A binder at this site on a bacterial rubredoxin-like domain-containing protein had to cover leucine side chains while also satisfying exposed backbone groups, with lysine-bearing loops close by. The binder was an antibody Fv. All structures and binding effects described here were predicted by computation, and none was measured in a laboratory.

Target: MKNYQCSKCGTALQSDKTPSAFNCPKGGHHQWTDLGEVGPNNYQCKKCGLLLKSKNTPSAFNCPSGGHHQWTKL

Starting design: VH: EVQLVQSGAEVKKPGSSVKVSCKASGGTFRNHFISWVRQAPGQGLEWMGVIYLLADFINYAQKFQGRVTITADESTSTAYMELSSLRSEDTAVYYCARRGFGGFYFASWGQGTLVTVSS VL: NFMLTQPHSVSESPGKTVTISCTRSSGDISSNYVQWYQQRPGSAPTTVIYENNKRPSGVPDRFSGSIDSSSNSASLTISGLKTEDEADYYCQSYDFDTVAAVFGGGTKLTVL

Predicted complex (target, then binder):
């Protein structure tokens, strides 16, 4: 079970597989990023505001607000 | 764009409870941060708490801890705020407000629900 | 935990420029994004500035936001002031530790 986020629209979900690319609200296809394994710890990105339950610090790649995520553990 | 529609005005007696609803349309509900913000007559905005279903996250302002309960029903895309042990000082307009991604601002606000607490 | 302090009221003439301050009590103003909301009587707030200095679509460019680290404050500047700008204005910042919004006390703008 992994956390995914679309780098275009910011939509996040948990899935065992790369989610469907269809019907991005920003138009066209989603651009999914695997942010790492679901786990018990709360992390929040100081840029895009996404909050995740993650095993480890999530991947920094492809923040929807541009560049890299800036994760803070809650 | 996401729209938030709240339940109607309520008149309550001291010591009772009120439950206000906030129905969201648009977007994916579990990705919304739904906050509750109140405003007493002639006063400023006061944040009460937040719910975020994707991470099963709920938090309350310390002032309301123990009196406020925020819930959500994903199947109806509706958030609820219940405030118990009402006092006259709880007379206010209660807003729900949504934060999405790409900023830490309330992009959408409900129309507000007036709750009047009078004896 | 921090507070945001705004002047209670400001006034200025049409066509002029007004600046509304928002001072943070502890920690750096630059640590968290600052938002500004306009609220007309009887209405819900609407966003005029987000992420310190960005405008949502439809907000005129005479609204601008800025941060000043030396005074530990944010500012909303409205140039070319119009009578329709008469409203209450709130700054808001975000407390990452509690996932909470922190509002300033609000400023009543009167356009004379």
């Amino acid at each position: 079970m992994k956390n995914y986020q679309c780098s275009k629209c910011g939509t996040a979900l948990q899935s065992d597989k790369t989610p469907s690319a269809f019907n991005c609200p920003k138009g066209g296809h989603h651009q999914w990023t695997d942010l790492g394994e679901v786990g018990p710890n709360n992390y929040q990105c100081k840029k895009c505001g996404l909050l995740l339950k993650s095993k480890n610090t999530p991947s920094a790649f492809n923040c929807p607000s541009g560049g890299h995520h800036q994760w803070t553990k809650l | 764009e996401v729209q938030l529609v709240q339940s109607g005005a309520e008149v309550k007696k001291p010591g009772s409870s009120v439950k206000v609803s906030c129905k969201a349309s648009g977007g994916t509900f579990r990705n919304h941060f739904i906050s509750w913000v109140r405003q007493a007559p002639g006063q400023g905005l006061e944040w009460m708490g937040v719910i975020y279903l994707l991470a099963d996250f709920i938090n309350y302002a310390q002032k309301f801890q123990g009196r406020v309960t925020i819930t959500a029903d994903e199947s109806t895309s509706t958030a609820y705020m219940e405030l118990s042990s009402l006092r006259s000082e709880d007379t206010a307009v209660y807003y729900c407000a949504r934060r999405g991604f790409g900023g830490f601002y309330f992009a959408s606000w409900g129309q507000g629900t007036l709750v009047t607490v009078s004896s | 935990n921090f507070m945001l302090t705004q002047p209670h009221s400001v006034s200025e003439s049409p066509g002029k420029t007004v600046t509304i301050s928002c001072t943070r009590s502890s920690g750096d103003i630059s640590s968290n994004y600052v938002q500004w909301y306009q609220q007309r009587p009887g209405s819900a707030p609407t966003t005029v500035i987000y992420e310190n200095n960005k405008r949502p679509s439809g907000v005129p460019d005479r609204f601008s936001g800025s941060i000043d680290s030396s005074s530990n404050s944010a500012s909303l500047t409205i140039s070319g002031l119009k009578t329709e700008d008469e409203a209450d204005y709130y700054c808001q910042s975000y407390d990452f530790d509690t996932v909470a919004a922190v509002f300033g006390g609000g400023t009543k703008l009167t356009v004379l």

Numbering is sequential along each chain, and binder residues are marked heavy or light. In the starting design, the first reference, heavy Phe33, Tyr52, Ala55 and Phe57 surrounded target Leu51, while heavy Asn31, Arg99 and Gly102 hydrogen-bonded to the target's backbone.

## Trial 1: heavy 28

Heavy Thr28 to Ile, in CDR-H1, was predicted to be beneficial and became the reference. Threonine had made no steady contact, whereas isoleucine rested on target Thr11, and heavy Leu54 also reached target Leu13. The added nonpolar packing probably helped.

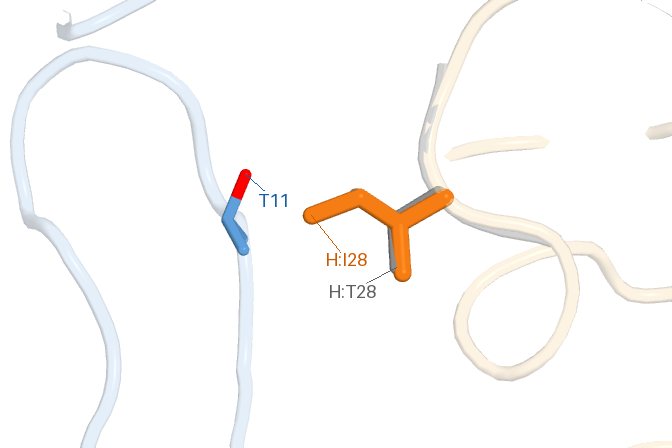
Heavy Thr28 (gray) to Ile (orange), with target Thr11 (blue). Here and below, any dashes link polar atoms that lie close in one sampled model; the description keeps to bonds found in a majority of the models.

## Trial 2: heavy 101

In CDR-H3, heavy Phe101 to Gln was predicted to be neutral, leaving the reference unchanged. The ring had covered target Gly10 and Leu50; glutamine only grazed Gly10, and heavy Leu54 left target Leu13. The ring's packing was apparently dispensable.

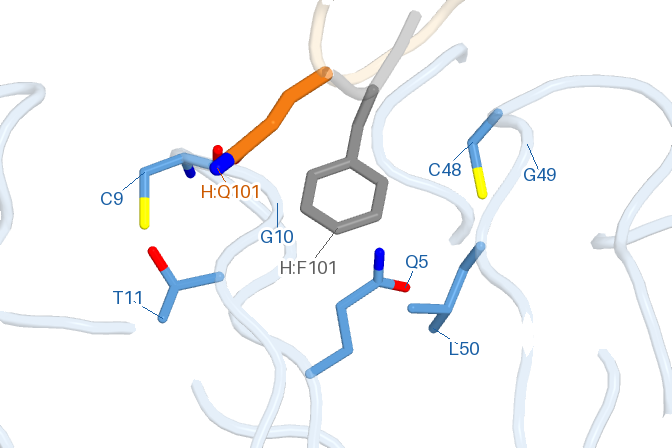
Heavy Phe101 to Gln, with target Gly10, Thr11 and Leu50.

## Trial 3: heavy 100

Changing heavy Gly100 to Glu was predicted to be deleterious. This CDR-H3 glycine had brushed target Cys48, and glutamate found no steady partner. The loop may have needed glycine's flexibility or small size, though the contacts did not settle this.

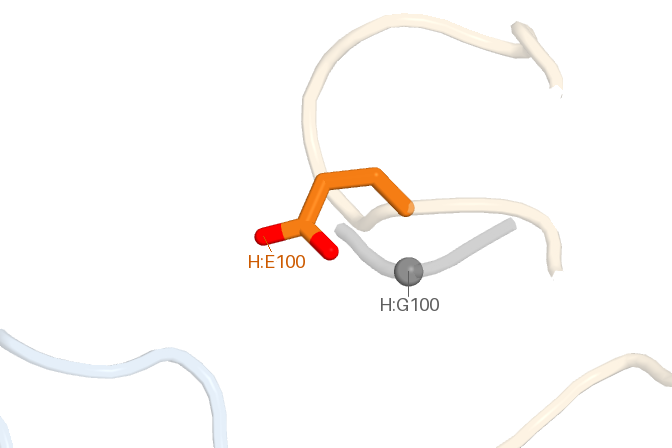
Heavy Gly100 to Glu, with no target residue close enough to draw.

## Trial 4: heavy 33 and 56, light 96

Together, heavy Phe33 to Met, heavy Asp56 to Arg and light Phe96 to Ser were predicted to be strongly deleterious. The variant could not be placed reliably on the target. The substitutions removed rings from target Leu51 and Lys46 and put a positive charge near target Lys53; any of these could have contributed.

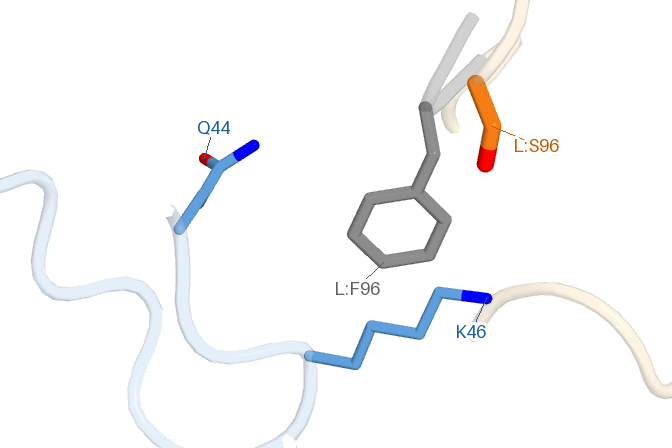
Light Phe96 to Ser, laid onto the reference pose, with target Gln44 and Lys46.

## Trial 5: heavy 54, 101 and 102

The combination of heavy Leu54 to Phe, Phe101 to Gln and Gly102 to Pro was predicted to be beneficial, and all three entered the reference. In CDR-H2, phenylalanine kept leucine's contacts with target Ala12 and Leu13 and added Gln14 and Leu52. Glutamine made only glancing contacts.

Proline, which has no backbone NH, lay against target Cys48 and Pro64, while heavy Gly103 took over the backbone hydrogen bond with Cys48. Heavy Arg99 lost its bond to target Gln44. Broader packing plausibly explained the gain, but no single substitution could be credited.

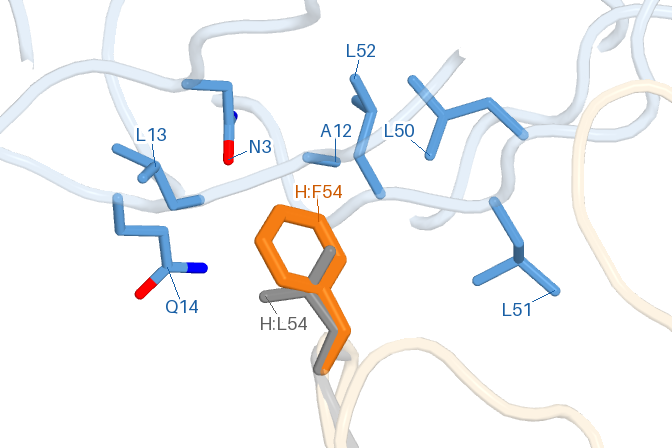
Heavy Leu54 to Phe, with target Ala12, Leu13, Gln14 and Leu52.

## Trial 6: light 53

Light Asn53 to Lys, in CDR-L2, was predicted to be neutral and was not kept. Neither side chain engaged the target steadily, which likely explained the indifference.

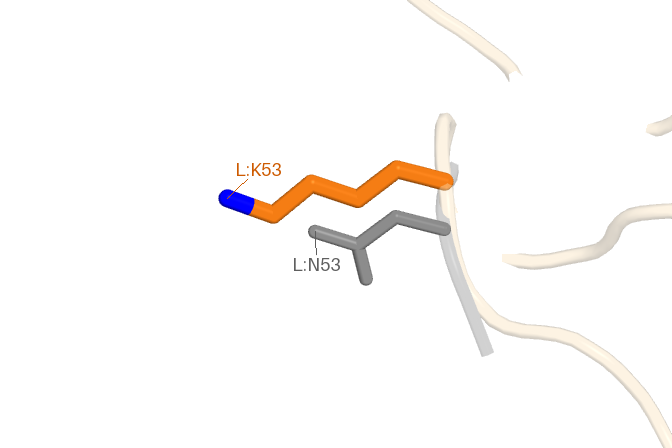
Light Asn53 to Lys, with no target residue close enough to draw.

## Trial 7: heavy 52

For heavy Tyr52 to Arg, the predicted effect was deleterious. Both residues lay against target Leu51 and bonded to its backbone. Neighbors in CDR-H2 gained contacts, while heavy Pro102 lost target Pro64. A flexible, charged side chain may have covered leucine less well than a ring.

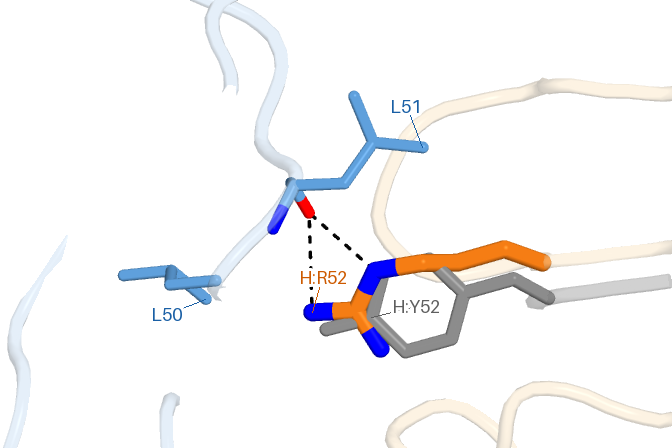
Heavy Tyr52 to Arg, with target Leu50 and Leu51.

## Trial 8: heavy 57

Heavy Phe57 to Glu was predicted to be severely deleterious. The CDR-H2 ring had helped enclose target Leu51, and the variant had no dependable pose. A carboxylate, costly to strip of water, was probably ill suited to this hydrophobic patch.

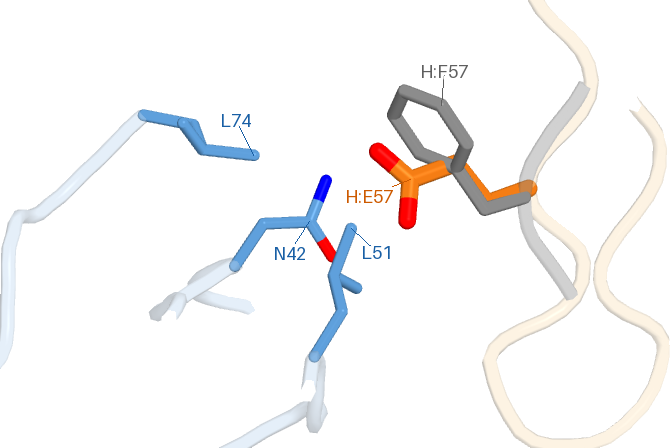
Heavy Phe57 to Glu, laid onto the reference pose, with target Asn42, Leu51 and Leu74.

## Trial 9: heavy 31

In CDR-H1, heavy Asn31 to Trp was predicted to be strongly deleterious. Tryptophan preserved the hydrogen bond to the target's Ala12 backbone and added packing against Thr11 and Ala12. These contacts did not explain the loss; the bulky ring may have been hard to accommodate.

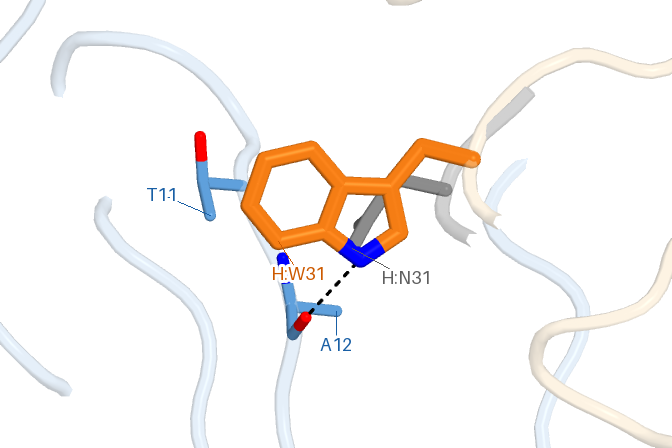
Heavy Asn31 to Trp, with target Thr11 and Ala12.

## Trial 10: light 33

Light Tyr33 to Pro was predicted to be beneficial and joined the reference. The CDR-L1 tyrosine had skimmed target Lys46 and Lys47, while proline made no lasting contact. Elsewhere, heavy Gln101 gained a hydrogen bond to the target's Gly10 backbone, and heavy Arg99 lost packing against target Gly49. The benefit was presumably indirect.

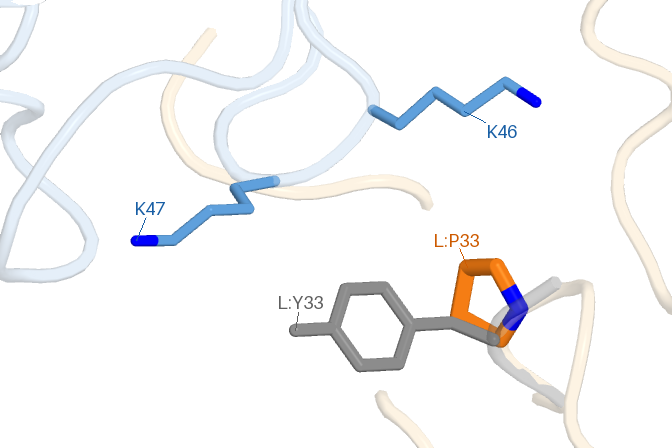
Light Tyr33 to Pro, with target Lys46 and Lys47.

## Trial 11: heavy 52

The substitution of heavy Tyr52 to Ser was predicted to be deleterious. Serine gave up the ring's contact with target Leu51, and heavy Gln101 lost its hold on target Gly10 and Leu50. As with arginine, neighboring gains did not compensate, suggesting a preference for an aromatic side chain.

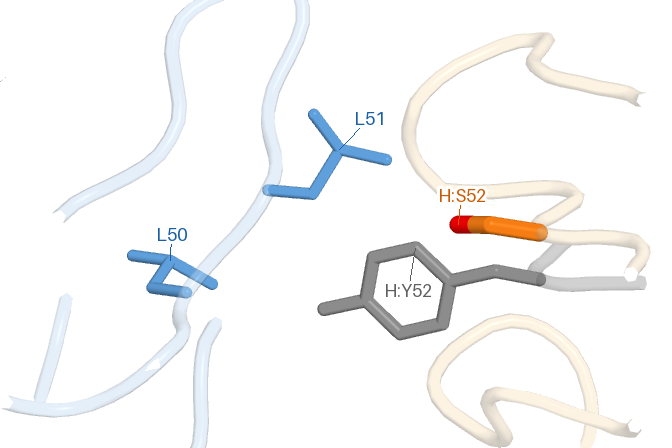
Heavy Tyr52 to Ser, with target Leu50 and Leu51.

## Trial 12: heavy 99

Heavy Arg99 to Lys, in CDR-H3, was predicted to be highly deleterious. Arginine had hydrogen-bonded to the target's Gly49 backbone; lysine merely brushed Cys48 and Gly49, and contacts shifted across the interface. Positive charge alone seemed unable to replace the reach and geometry of the guanidinium group.

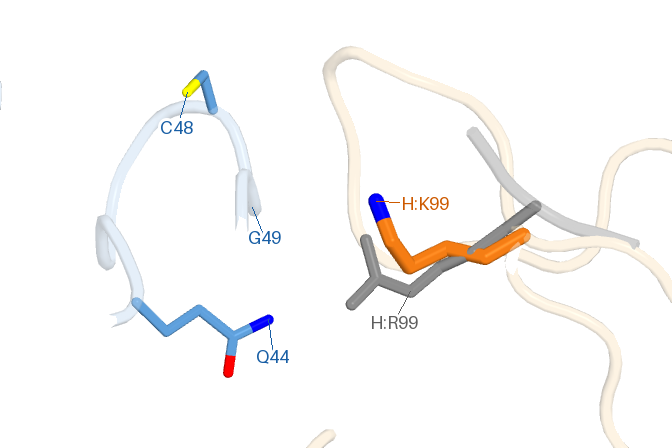
Heavy Arg99 to Lys, with target Gln44, Cys48 and Gly49.

## Trial 13: heavy 104

With heavy Phe104 to Trp, the prediction was neutral, so the reference stood. Both CDR-H3 rings lay along target Lys46, Lys47 and Gly49. Tryptophan traded target Cys48 for Gln44 and bonded to the Lys47 backbone, but light Tyr94 lost its bond to Gln44. Gains and losses may have cancelled.

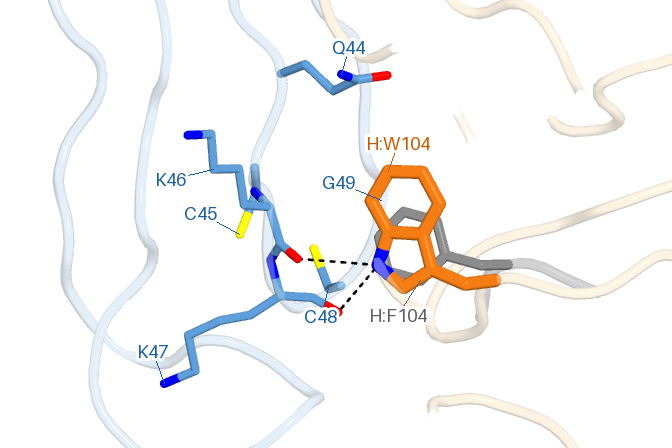
Heavy Phe104 to Trp, with target Gln44 through Gly49.

## Trial 14: heavy 31

Heavy Asn31 to Gln was predicted to be deleterious. The longer amide still bonded to the target's Ala12 backbone but no longer nestled against that residue, and heavy Phe54 lost target Leu50. Together with tryptophan's result, this suggested that asparagine's compactness mattered.

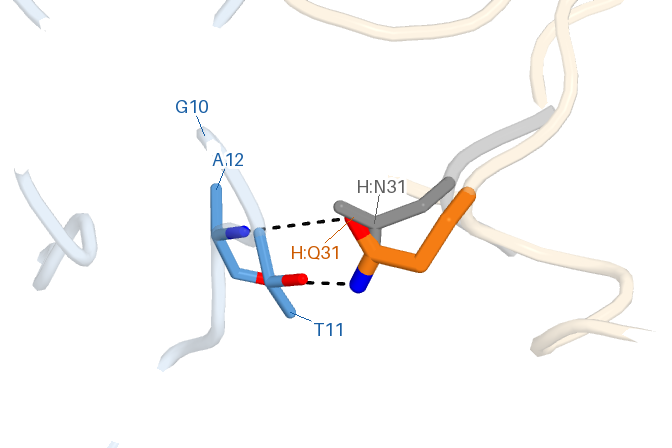
Heavy Asn31 to Gln, with target Gly10, Thr11 and Ala12.

## Trial 15: heavy 99

Changing heavy Arg99 to Thr was predicted to be deleterious. Threonine had no steady target contact and, like lysine, forfeited the Gly49 bond and heavy Gln101's bond to target Gly10. These shared losses could explain both outcomes, though not why lysine fared worse.

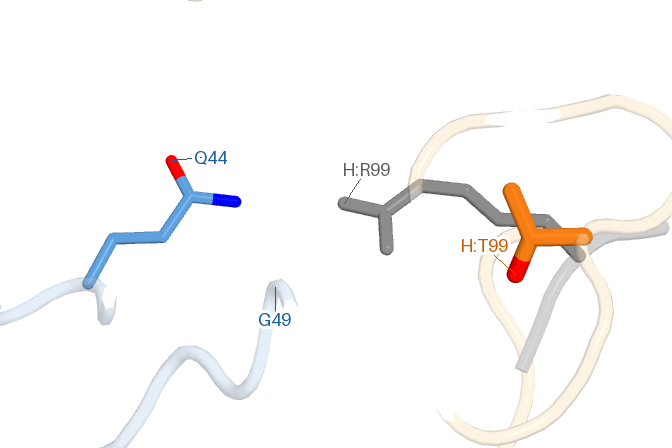
Heavy Arg99 to Thr, with target Gln44 and Gly49.

## Trial 16: heavy 55

In CDR-H2, heavy Ala55 to Gln was predicted to be strongly deleterious. Glutamine retained alanine's contacts with target Leu51 and Leu52, adding packing and a hydrogen bond at Lys53. However, heavy Asn31 lost target Ala12 and heavy Phe54 lost target Leu50, as though the larger side chain had displaced them.

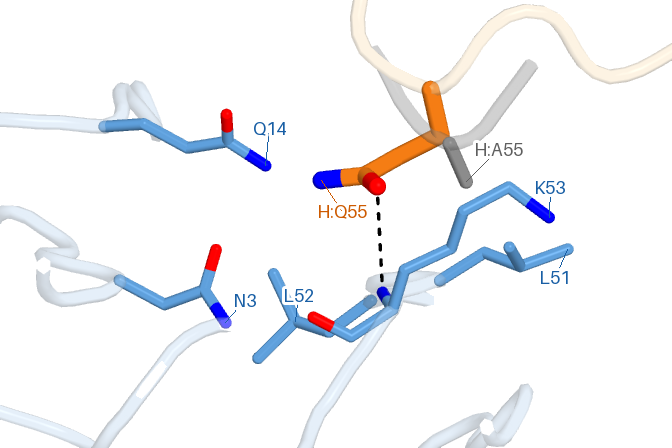
Heavy Ala55 to Gln, with target Leu51, Leu52 and Lys53.

## What the predictions favored

The best design came from trial 10 and was predicted to be far better than the start. It carried heavy Thr28 to Ile, Leu54 to Phe, Phe101 to Gln and Gly102 to Pro, plus light Tyr33 to Pro.

Final design: VH: EVQLVQSGAEVKKPGSSVKVSCKASGGIFRNHFISWVRQAPGQGLEWMGVIYLFADFINYAQKFQGRVTITADESTSTAYMELSSLRSEDTAVYYCARRGQPGFYFASWGQGTLVTVSS VL: NFMLTQPHSVSESPGKTVTISCTRSSGDISSNPVQWYQQRPGSAPTTVIYENNKRPSGVPDRFSGSIDSSSNSASLTISGLKTEDEADYYCQSYDFDTVAAVFGGGTKLTVL

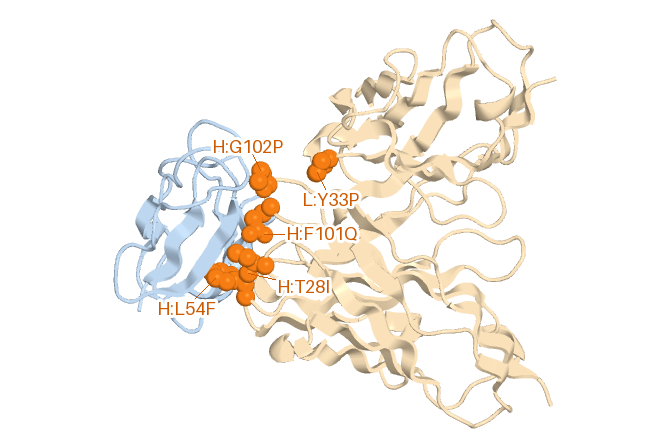
The final complex, with the target pale blue, the binder pale orange and substituted side chains as orange spheres.

The predictions favored an aromatic enclosure of target Leu51 by heavy Phe33, Tyr52 and Phe57, with a small residue at heavy 55. Beside it, heavy Phe54 spanned the target's Ala12 and Leu52 strands. The target's backbone was best served by compact heavy Asn31 at Ala12 and heavy Arg99 at Gly49, with glycine retained at heavy 100.

Heavy Pro102, Gly103 and Phe104 held the loop around target Cys48, while light Tyr94 and Phe96 engaged target Gln44 and Lys46. Heavy 101 accepted phenylalanine or glutamine, and heavy 104 either ring tried. Heavy Ile28 and light Pro33 were favored despite having no steady contact in the final model.

The predictions argued against charged or small replacements for the rings around target Leu51, larger residues at heavy 31 or 55, and replacing heavy Arg99, even when such substitutions added contacts.